What stands out at this site is a lysine, a positive charge on a surface otherwise rich in leucine, isoleucine and other oily side chains. It belongs to an NAD(P)-binding protein from Agaricomycetes, and the binder set against it is a 68-residue miniprotein.

Target sequence: MPTLSAIRAANAAAFPPHSPIAVFVGGTSGIGQSMVEAFGRLTKGNGQIIIVGRNRTAADSIIAKLPQSSRTPPHKFFQCDATLMKNVHAASSEILANHPKINFLVMSPGFMTTKGRDETEEGIDRKLAVHYYARWAFINDLMPALQKASEDGEEAKVFSVLGAGKGAEIDVEDLGLKKTYSVRNAGLAAPTYNDLMMEAFAGRHPDLTFIHAYPGFVRTNILASSNTPLMKASSGILTLLTHPISTAPEDCAEYMWHALLNHSKGAFRTGSKGENLEMKNHFGTEEQRRKLWDHTVQATKT

Starting binder sequence: SAKELYIALIAATLSLMYISVVYDGDSGDIEVDDDLDDEDAKKNPEDYFQYMGEILADEVDEWFEENS

The predicted pose of the binder on its target:
């Protein structure tokens, strides 16, 4: 494995001579924000950044701090609550109207909660929507812009930050987890869904690159959602205990860009240091991939 | 072993967080994304903290394999 220092140097040298356009779904916090900031540094403001998310104030603050070349169009924000597929389609249409070519689509939105299955008005669990269905819908909707980049001989890569190598077997009789939902089952299904999604898109678009990545255990701010003393104390203890096994967000972003920049054409699964996982902990058959695709086409129709 | 003790300390800490959700009315949201609350959705804190325990145990195992 190369050192992080070597990875940082390689990333700084790797960007193409054209001004790339990158869309970051979930780019206003956590790993997504760190990848936005890394892209800005690595391109020295010669790449255009498009942030998609719910928090305009956070996005505006991030954009204000990014490097910006006078030869590159301004960085942009498009508001989207990705728990609803109608919102994904609306945001994608607006993006395409302004950006007929996109080089990188990076997707990192996610959350954890103690709530069980929590359906939207579209009948999709909110956690599954953000971790799988919305990601599929963004890829599908923005495909013309990705294809334009490939036709021009430029990078055309899709990167899903979730849980490569952390999935399990799936149940094709309950893909929406309407009958068997648990936090654990959703957490283990979504990584396998992402693996199969990337393989399916790669089979349909062999000139494009599709990567499902595991970011590792990344240090993020952990805040109790209420002011209970026990949650505050236990969260602080957990943070201290897990610090030695965790990764700084800026280091994670370099590993994630390393994975994205070092794979081309096809579907890939990458670990927390950007390494190719190949078939490690890969679940799902070709038949399950087809069934998942058909299910997802129907579930993402609005 | 040192690994087993570390995993046990993490599990004990997660148990305290579980108690906060069950007995003190904490939401249990660890990564706050704005307005995820829907009072109609049933909490499942046992399932959540059991799964978190599995994730962190796996991360500890991997860390010890890399650093041994």
């Amino acid at each position: 494995m190369p050192t992080l220092s070597a990875i940082r140097a390689a990333n700084a040298a790797a960007f193409p001579p054209h001004s790339p356009i990158a869309v970051f779904v979930g780019g206003t916090s956590g790993i997504g924000q760190s990848m936005v900031e890394a892209f800005g540094r690595l391109t020295k403001g010669n790449g255009q950044i498009i942030i998609v998310g719910r928090n305009r104030t956070a996005a505006d603050s991030i954009i204000a701090k990014l490097p910006q070349s006078s030869r590159t169009p301004p960085h942009k924000f498009f508001q989207c609550d990705a728990t609803l597929m109608k919102n994904v389609h609306a945001a994608s249409s607006e993006i395409l109207a302004n950006h007929p070519k996109i080089n990188f689509l990076v997707m990192s939105p996610g959350f954890m909660t103690t709530k069980g299955r929590d359906e939207t008005e579209e009948g999709i669990d909110r956690k599954l929507a953000v971790h799988y269905y919305a990601r599929w819908a963004f890829i599908n909707d923005l495909m013309p812009a990705l294809q334009k980049a490939s036709e021009d001989g430029e990078e055309a890569k899709v990167f899903s930050v979730l849980g490569a190598g952390k999935g399990a077997e799936i149940d094709v009789e309950d893909l929406g987890l309407k009958k068997t939902y648990s936090v654990r089952n959703a957490g283990l299904a979504a990584p396998t869904y992402n693996d199969l999604m990337m393989e399916a898109f790669a089979g349909r678009h062999p000139d494009l690159t599709f990567i499902h990545a595991y970011p590792g255990f990344v240090r993020t701010n952990i805040l109790a959602s209420s002011n209970t003393p026990l949650m505050k104390a236990s969260s602080g203890i957990l943070t201290l205990l897990t610090h030695p096994i965790s990764t700084a967000p800026e280091d994670c972003a370099e590993y994630m860009w390393h994975a994205l920049l070092n794979h081309s054409k096809g579907a890939f699964r990458t670990g927390s240091k950007g390494e190719n996982l190949e078939m490690k902990n890969h679940f799902g058959t070709e038949e399950q991939r087809r069934k998942l695709w058909d299910h997802t086409v129907q579930a993402t129709k609005t | 072993s040192a690994k087993e003790l570390y995993i046990a300390l993490i599990a004990a800490t997660l148990s305290l967080m579980y108690i906060s959700v069950v007995y003190d009315g904490d939401s249990g949201d660890i990564e706050v994304d704005d307005d995820l609350d829907d009072e109609d959705a049933k909490k499942n804190p046992e399932d959540y903290f059991q799964y978190m325990g599995e994730i962190l145990a796996d991360e500890v195992d991997e860390w010890f394999e890399e650093n041994s």

That lysine is the target's Lys166, met in the starting model by two binder acids, Glu59 and Glu62. Binder helix 1 lay along the target's oily helical residues, from Leu230 to Leu241. The binder's loop ran past target residues 111 to 116 and 222 to 228, and its helix 2 reached Arg184, Leu188 and Phe217. Everything here is computed, not measured: a model predicted the structures, and each effect on binding was judged from how well that model rated the interface. Each round tested replacements on the best design so far, the parent sequence.

The first round brought Pro45Val + Tyr51Phe, both on binder helix 2, and the pair was predicted to leave the binder's hold on the target much tighter than the parent sequence did. Pro45 had hardly met the target's Thr114, whereas Val45 packed against it. Tyr51 had hydrogen-bonded to the backbone of target Gly187; Phe51 gave that up, along with contacts to Met112 and Val183, but stayed against Arg184, Gly187 and Leu188. Perhaps the added oily surface outweighed the lost hydrogen bond, though the pair cannot be separated. Both replacements were carried forward.

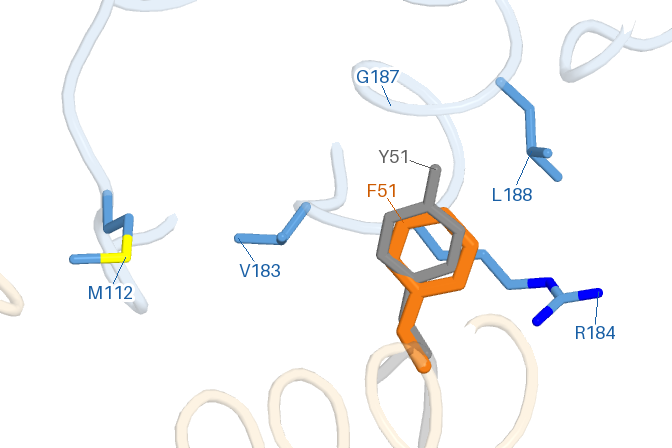
Binder Tyr51Phe, with the old side chain in gray, the new one in orange and target residues Met112, Val183, Arg184, Gly187 and Leu188 in blue. Throughout, dashed lines are the polar contacts of just the one model drawn; a bond that most other predictions lack is treated as absent in the text.

The second round paired Leu14Val on helix 1 with Leu56Val on helix 2. With Leu14Val + Leu56Val introduced, the predicted affinity of the binder for the target fell. Leu14 had packed on target Leu238, which Val14 scarcely reached; Leu56 had covered target Phe217 and Thr242, and Val56 kept only Phe217. The likely reason is size, since valine is shorter than leucine. The parent sequence was unchanged.

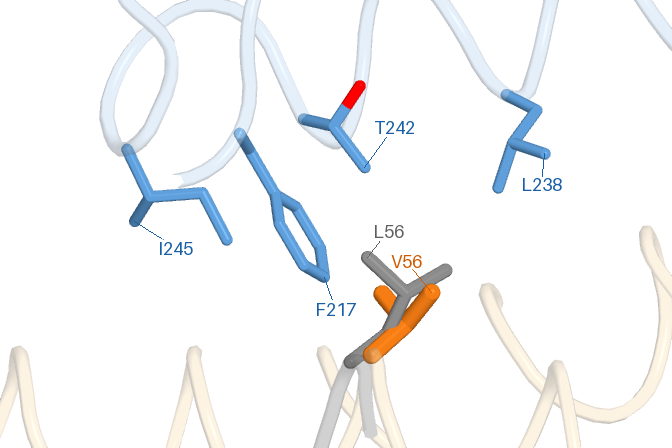
Binder Leu56Val beside target residues Phe217, Leu238, Thr242 and Ile245.

Next came Leu9Phe + Asp29Lys, on helix 1 and in the loop. The way I see it, this pair was a heavy predicted loss for binding, and it was dropped. In the parent, Leu9 packed on target Leu241, while Asp29 lay against Ile222 and hydrogen-bonded to Ser225. The model placed neither new side chain reliably, so their contacts cannot be read. The bulkier ring or the reversed charge may have been poorly tolerated.

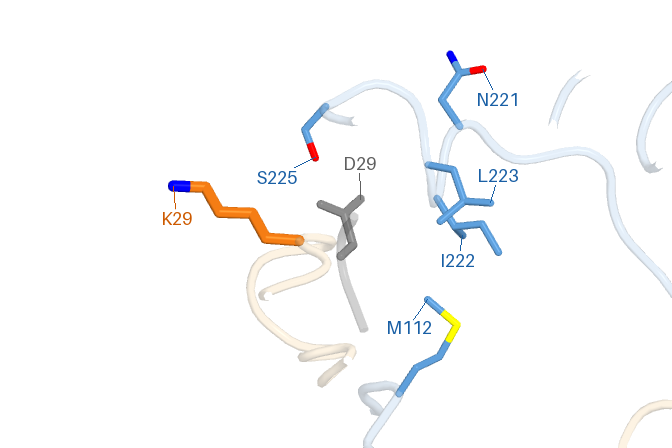
Binder Asp29Lys, laid onto the earlier design's pose, near target residues Met112, Asn221, Ile222, Leu223 and Ser225.

The fourth round tried Phe51Leu + Glu59Asp on helix 2. There was reason to expect that the pair made binding to the target neither stronger nor weaker, and the parent sequence stayed. Leu51 kept target Gly187 and Leu188 but lost Arg184. Asp59 retained everything Glu59 had: the salt bridge with Lys166 and the hydrogen bond and packing at Tyr214. This fits a position where the negative charge matters more than the side chain's exact length.

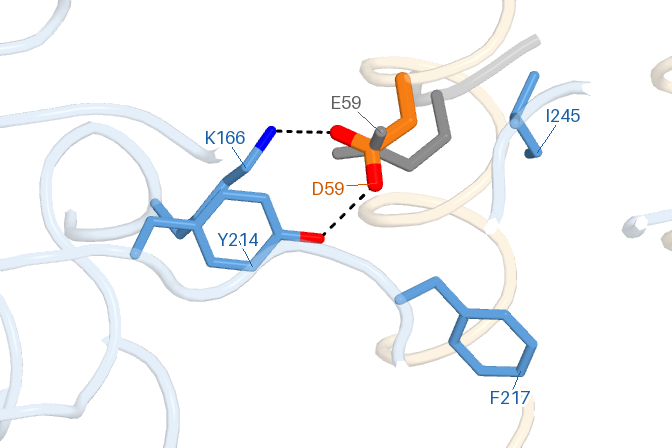
Binder Glu59Asp near target residues Lys166, Tyr214, Phe217 and Ile245.

Leu9Gly + Glu59Lys followed, and with them introduced the predicted verdict for binding was severe impairment. Gly9 had no lasting contact where Leu9 had covered target Leu241. Lys59 packed on Phe217 and Ile245 instead of engaging Lys166 and Tyr214, and the whole binder was placed differently. A plausible cause is repulsion between two lysines, with the loss of leucine's oily side chain adding to it. The parent sequence was retained.

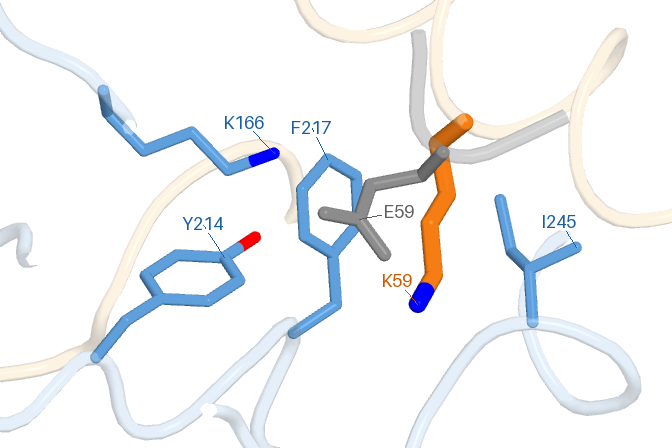
Binder Glu59Lys near target residues Lys166, Tyr214, Phe217 and Ile245.

The sixth round combined Leu14Gly on helix 1 with Ile30Met in the loop. The consequence of Leu14Gly + Ile30Met was strongly weakened predicted binding, so neither was kept. Gly14 hardly touched target Leu238, and Met30 held Met112 but not Thr113. The binder also shifted, and its Thr13 lost Ser234, Ile237 and Leu238. Glycine has no side chain with which to cover an oily surface, which may account for part of this.

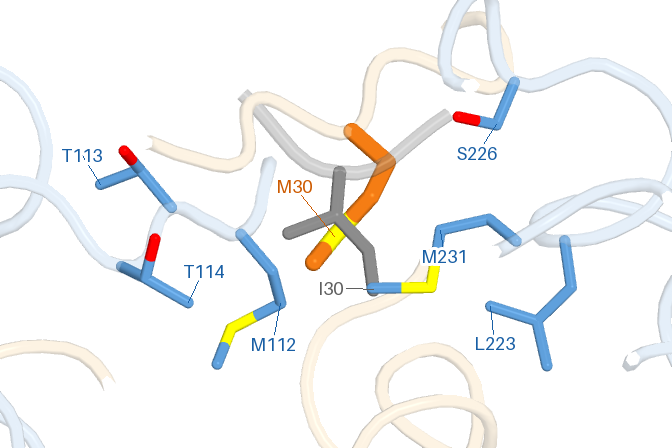
Binder Ile30Met near target residues Met112, Thr113, Thr114, Leu223, Ser226 and Met231.

Then came Leu14Lys + Met17Gly, both on helix 1, predicted to leave the binder's hold on the target far looser than the parent sequence did. Lys14 left Leu238 for target Ile222. Met17 had packed on Met231, Ser234 and Leu238, while Gly17 only grazed Val218. The pose moved, and binder Tyr6 and Ile10 both came away from Leu241. Losing two oily side chains from an oily surface is a reasonable explanation. The parent sequence stood.

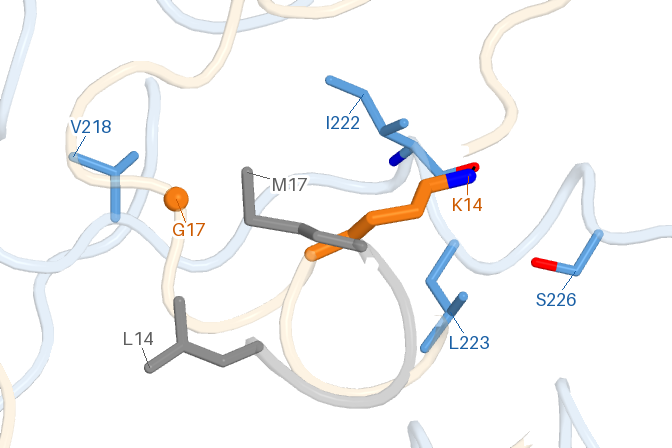
Binder Leu14Lys and Met17Gly, with the old binder laid onto the new pose, near target residues Val218, Ile222, Leu223 and Ser226.

The eighth round introduced Leu9Arg + Glu59Arg, and the predicted affinity of the binder for the target fell sharply. Arg9 made no stable contact in place of Leu9's packing on target Leu241. Arg59 packed on Phe217 and Ile245 and hydrogen-bonded to the backbone of Ile245, but the links to Lys166 and Tyr214 were gone and the pose was again different. As with lysine, a positive charge at 59 probably clashes with Lys166. The pair was set aside.

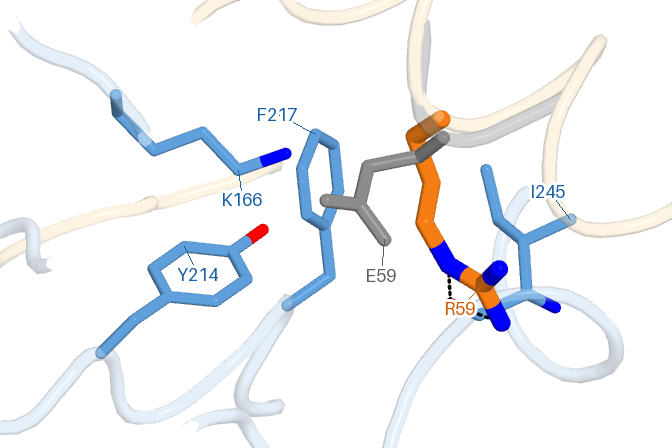
Binder Glu59Arg near target residues Lys166, Tyr214, Phe217 and Ile245.

Asp26Leu + Glu31Asp changed two loop positions. The way I see it, this was a large predicted loss for binding, and the parent sequence remained. Asp26 had hydrogen-bonded to target Ser226 and Thr228 and to the backbone of Asn227 and Thr228; Leu26 held nothing steadily. Glu31 had formed a salt bridge with Arg126, despite lying near the like-charged Asp118, and Asp31 paired with Lys115 instead. Leucine's side chain cannot hydrogen-bond, which probably explains some of the damage.

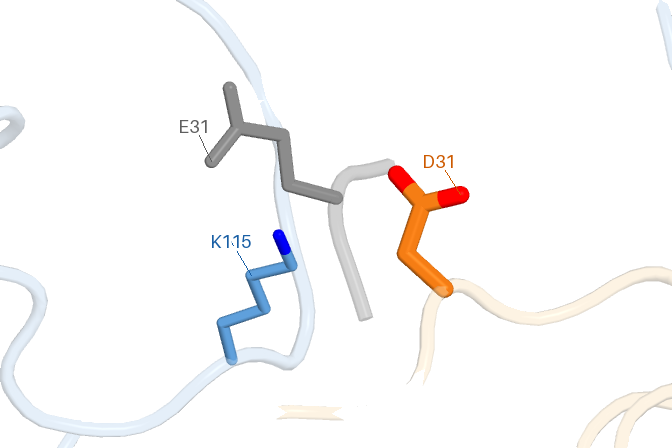
Binder Glu31Asp, with the old binder laid onto the new pose, near target residue Lys115.

Helix 2 was changed next, by Glu59Pro + Trp63Tyr. There was reason to expect that these replacements made binding to the target weaker, and they were not adopted. Pro59 touched only Ile245, losing Lys166 and Tyr214, although binder Asp58 now formed a salt bridge with that lysine. Tyr63 packed on Pro244 as well as the Ile245 that Trp63 had covered. Proline carries no charge and fits poorly within a helix, so it is the likelier culprit, but the pair was not separated.

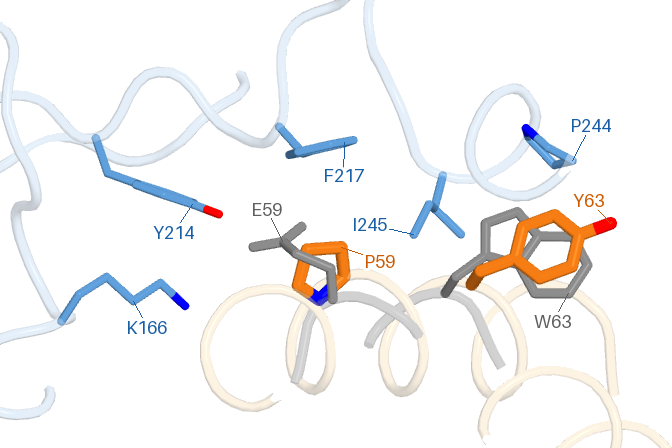
Binder Glu59Pro and Trp63Tyr near target residues Lys166, Tyr214, Phe217, Pro244 and Ile245.

The eleventh round made the neighbouring replacements Asn44Asp + Val45Gln. With both introduced, the predicted verdict for binding was severe impairment, leaving the parent sequence in place. Locally, little looked wrong: Asp44 packed on target Lys115 and Gly116 and hydrogen-bonded to the backbone of Gly116, and Gln45 still packed on Thr114. Elsewhere, binder Leu14 lost Leu238 and Leu56 lost Thr242. These contacts do not explain so large a drop.

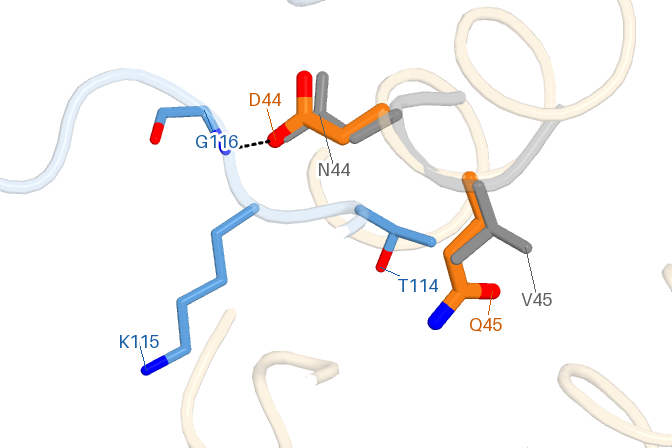
Binder Asn44Asp and Val45Gln near target residues Thr114, Lys115 and Gly116.

Leu16Lys + Glu31Arg came next, on helix 1 and in the loop. Their consequence was greatly weakened predicted binding, and both were discarded. Leu16 had packed on target Leu230; Glu31 had paired with Arg126 and packed on Phe111 and Thr113. Neither new side chain could be placed with confidence. Charge offers a possible reason: lysine suits an oily leucine poorly, and arginine would face another arginine.

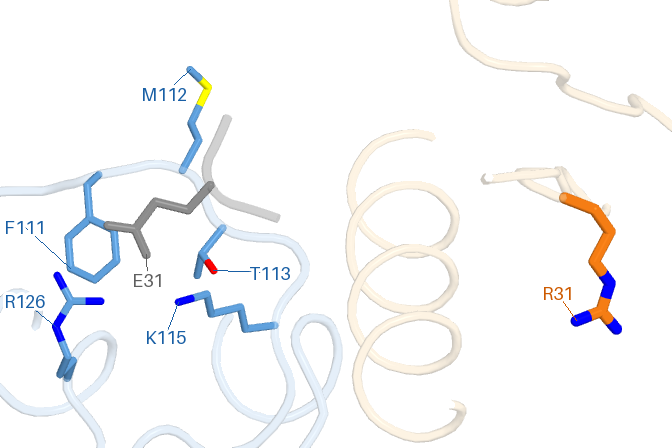
Binder Glu31Arg, laid onto the earlier design's pose, near target residues Phe111, Met112, Thr113, Lys115 and Arg126.

The thirteenth round put Tyr6Trp + Ser20Ala on helix 1, a pair predicted to leave the binder's hold on the target tighter than the parent sequence did. Trp6 kept the hydrogen bond to the backbone of target Leu241 and moved its packing from Leu241 to Pro244 and Ile245. Ala20 lost Ser20's hydrogen bond to Thr228 but still packed on Leu230 and Met231. Tryptophan's larger aromatic surface may have helped, though the share of each is unknown. Both joined the parent sequence.

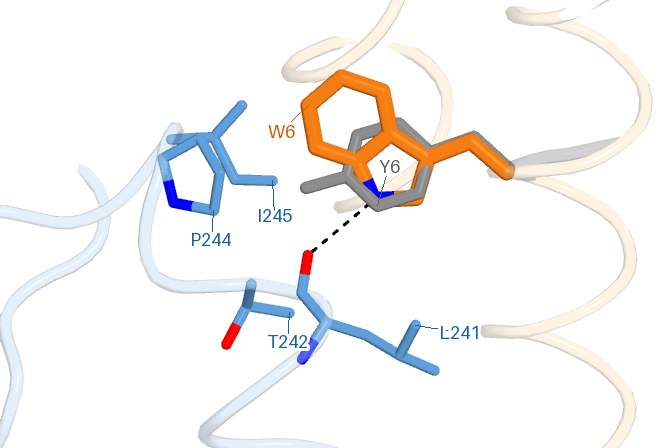
Binder Tyr6Trp near target residues Leu241, Thr242, Pro244 and Ile245.

On helix 2, Asn44Glu + Tyr48Leu followed. With these introduced, the predicted affinity of the binder for the target fell, and the parent sequence was kept. Glu44 gained packing on target Thr114 and Lys115 and a hydrogen bond to the backbone of Gly116. Leu48 exchanged Tyr48's contact with Thr113 for one with Met112 and stayed on Thr114. Losing the aromatic ring may have hurt, but the contacts alone do not show why the pair did worse.

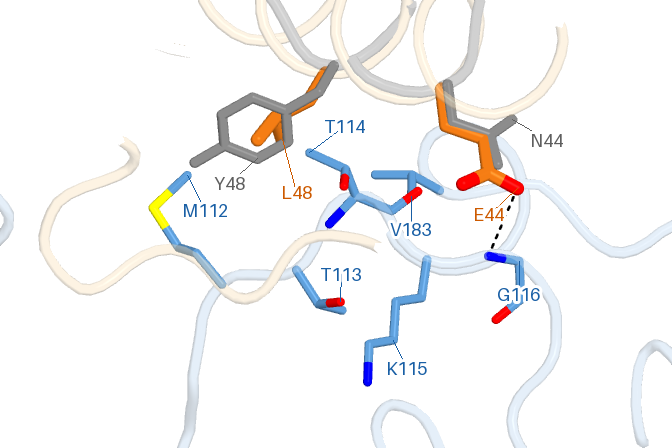
Binder Asn44Glu and Tyr48Leu near target residues Met112, Thr113, Thr114, Lys115, Gly116 and Val183.

Glu54Leu + Glu66Gln then removed two acids from helix 2. The way I see it, the pair was a non-event for predicted binding, and it was not carried forward. Leu54 lost the salt bridge with target Arg184 and scarcely touched it. Residue 66 stayed at the margin of Lys273 either way. The salt bridge at 54 may therefore have been worth little.

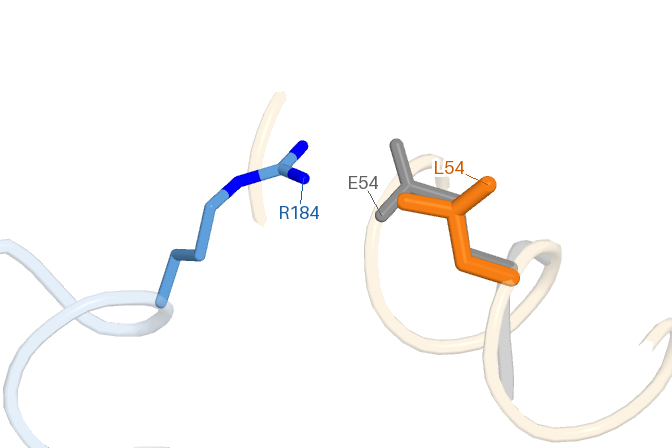
Binder Glu54Leu near target residue Arg184.

The sixteenth round placed Gly28Thr + Glu31Lys in the loop. There was reason to expect that the pair made binding to the target much weaker, so the parent sequence held. Thr28 packed on target Ser226 and Met231 but lost the hydrogen bond from Gly28's backbone to Ser225. Lys31 kept a backbone hydrogen bond to Thr114 but lost the salt bridge with Arg126 and the packing on Phe111 and Thr113. Like charges at 31 and Arg126 are a probable part of the cause.

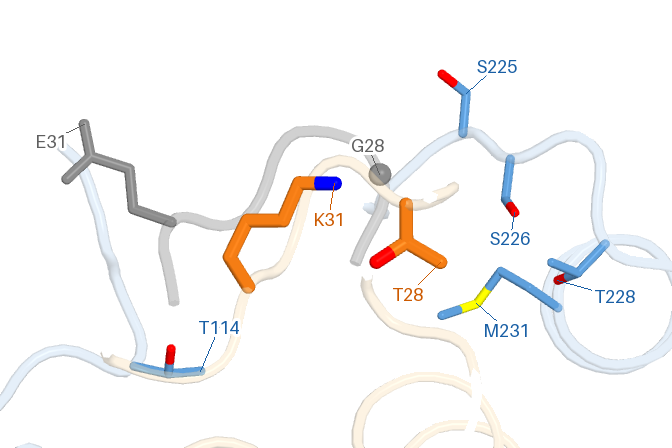
Binder Gly28Thr and Glu31Lys, with the old binder laid onto the new pose, near target residues Thr114, Ser225, Ser226, Thr228 and Met231.

The best design overall was thus the starting binder with Tyr6Trp, Ser20Ala, Pro45Val and Tyr51Phe, predicted to bind far better than the original.

Final binder sequence: SAKELWIALIAATLSLMYIAVVYDGDSGDIEVDDDLDDEDAKKNVEDYFQFMGEILADEVDEWFEENS

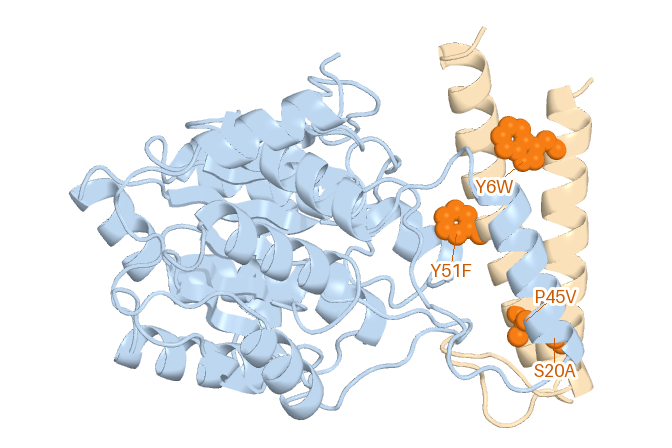
The whole final complex, with the target in pale blue, the binder in pale orange and the side chains that differ from the start as orange spheres.

What the predictions favor for this target is an oily helix 1, with leucine at 9, 14 and 16 and methionine at 17, set against Leu230, Met231, Leu238 and Leu241. Glycine or a positive charge fared badly there, though always alongside another change. Tryptophan at 6 and alanine at 20 were favored as a pair. In the loop, they favor aspartate at 26 and 29 for hydrogen bonds, and glutamate at 31 opposite Arg126; even aspartate at 31 came with a large loss, though its partner may share the blame. On helix 2, they favor valine at 45 and an oily residue at 51, where phenylalanine and leucine both served, with tyrosine at 48 the safer choice. An acid at 59 suits Lys166, and either length was tolerated; lysine, arginine and proline there are best avoided. The acids at 54 and 66 look open to change. Because the replacements were tested in pairs, testing them singly would show which of these preferences hold on their own.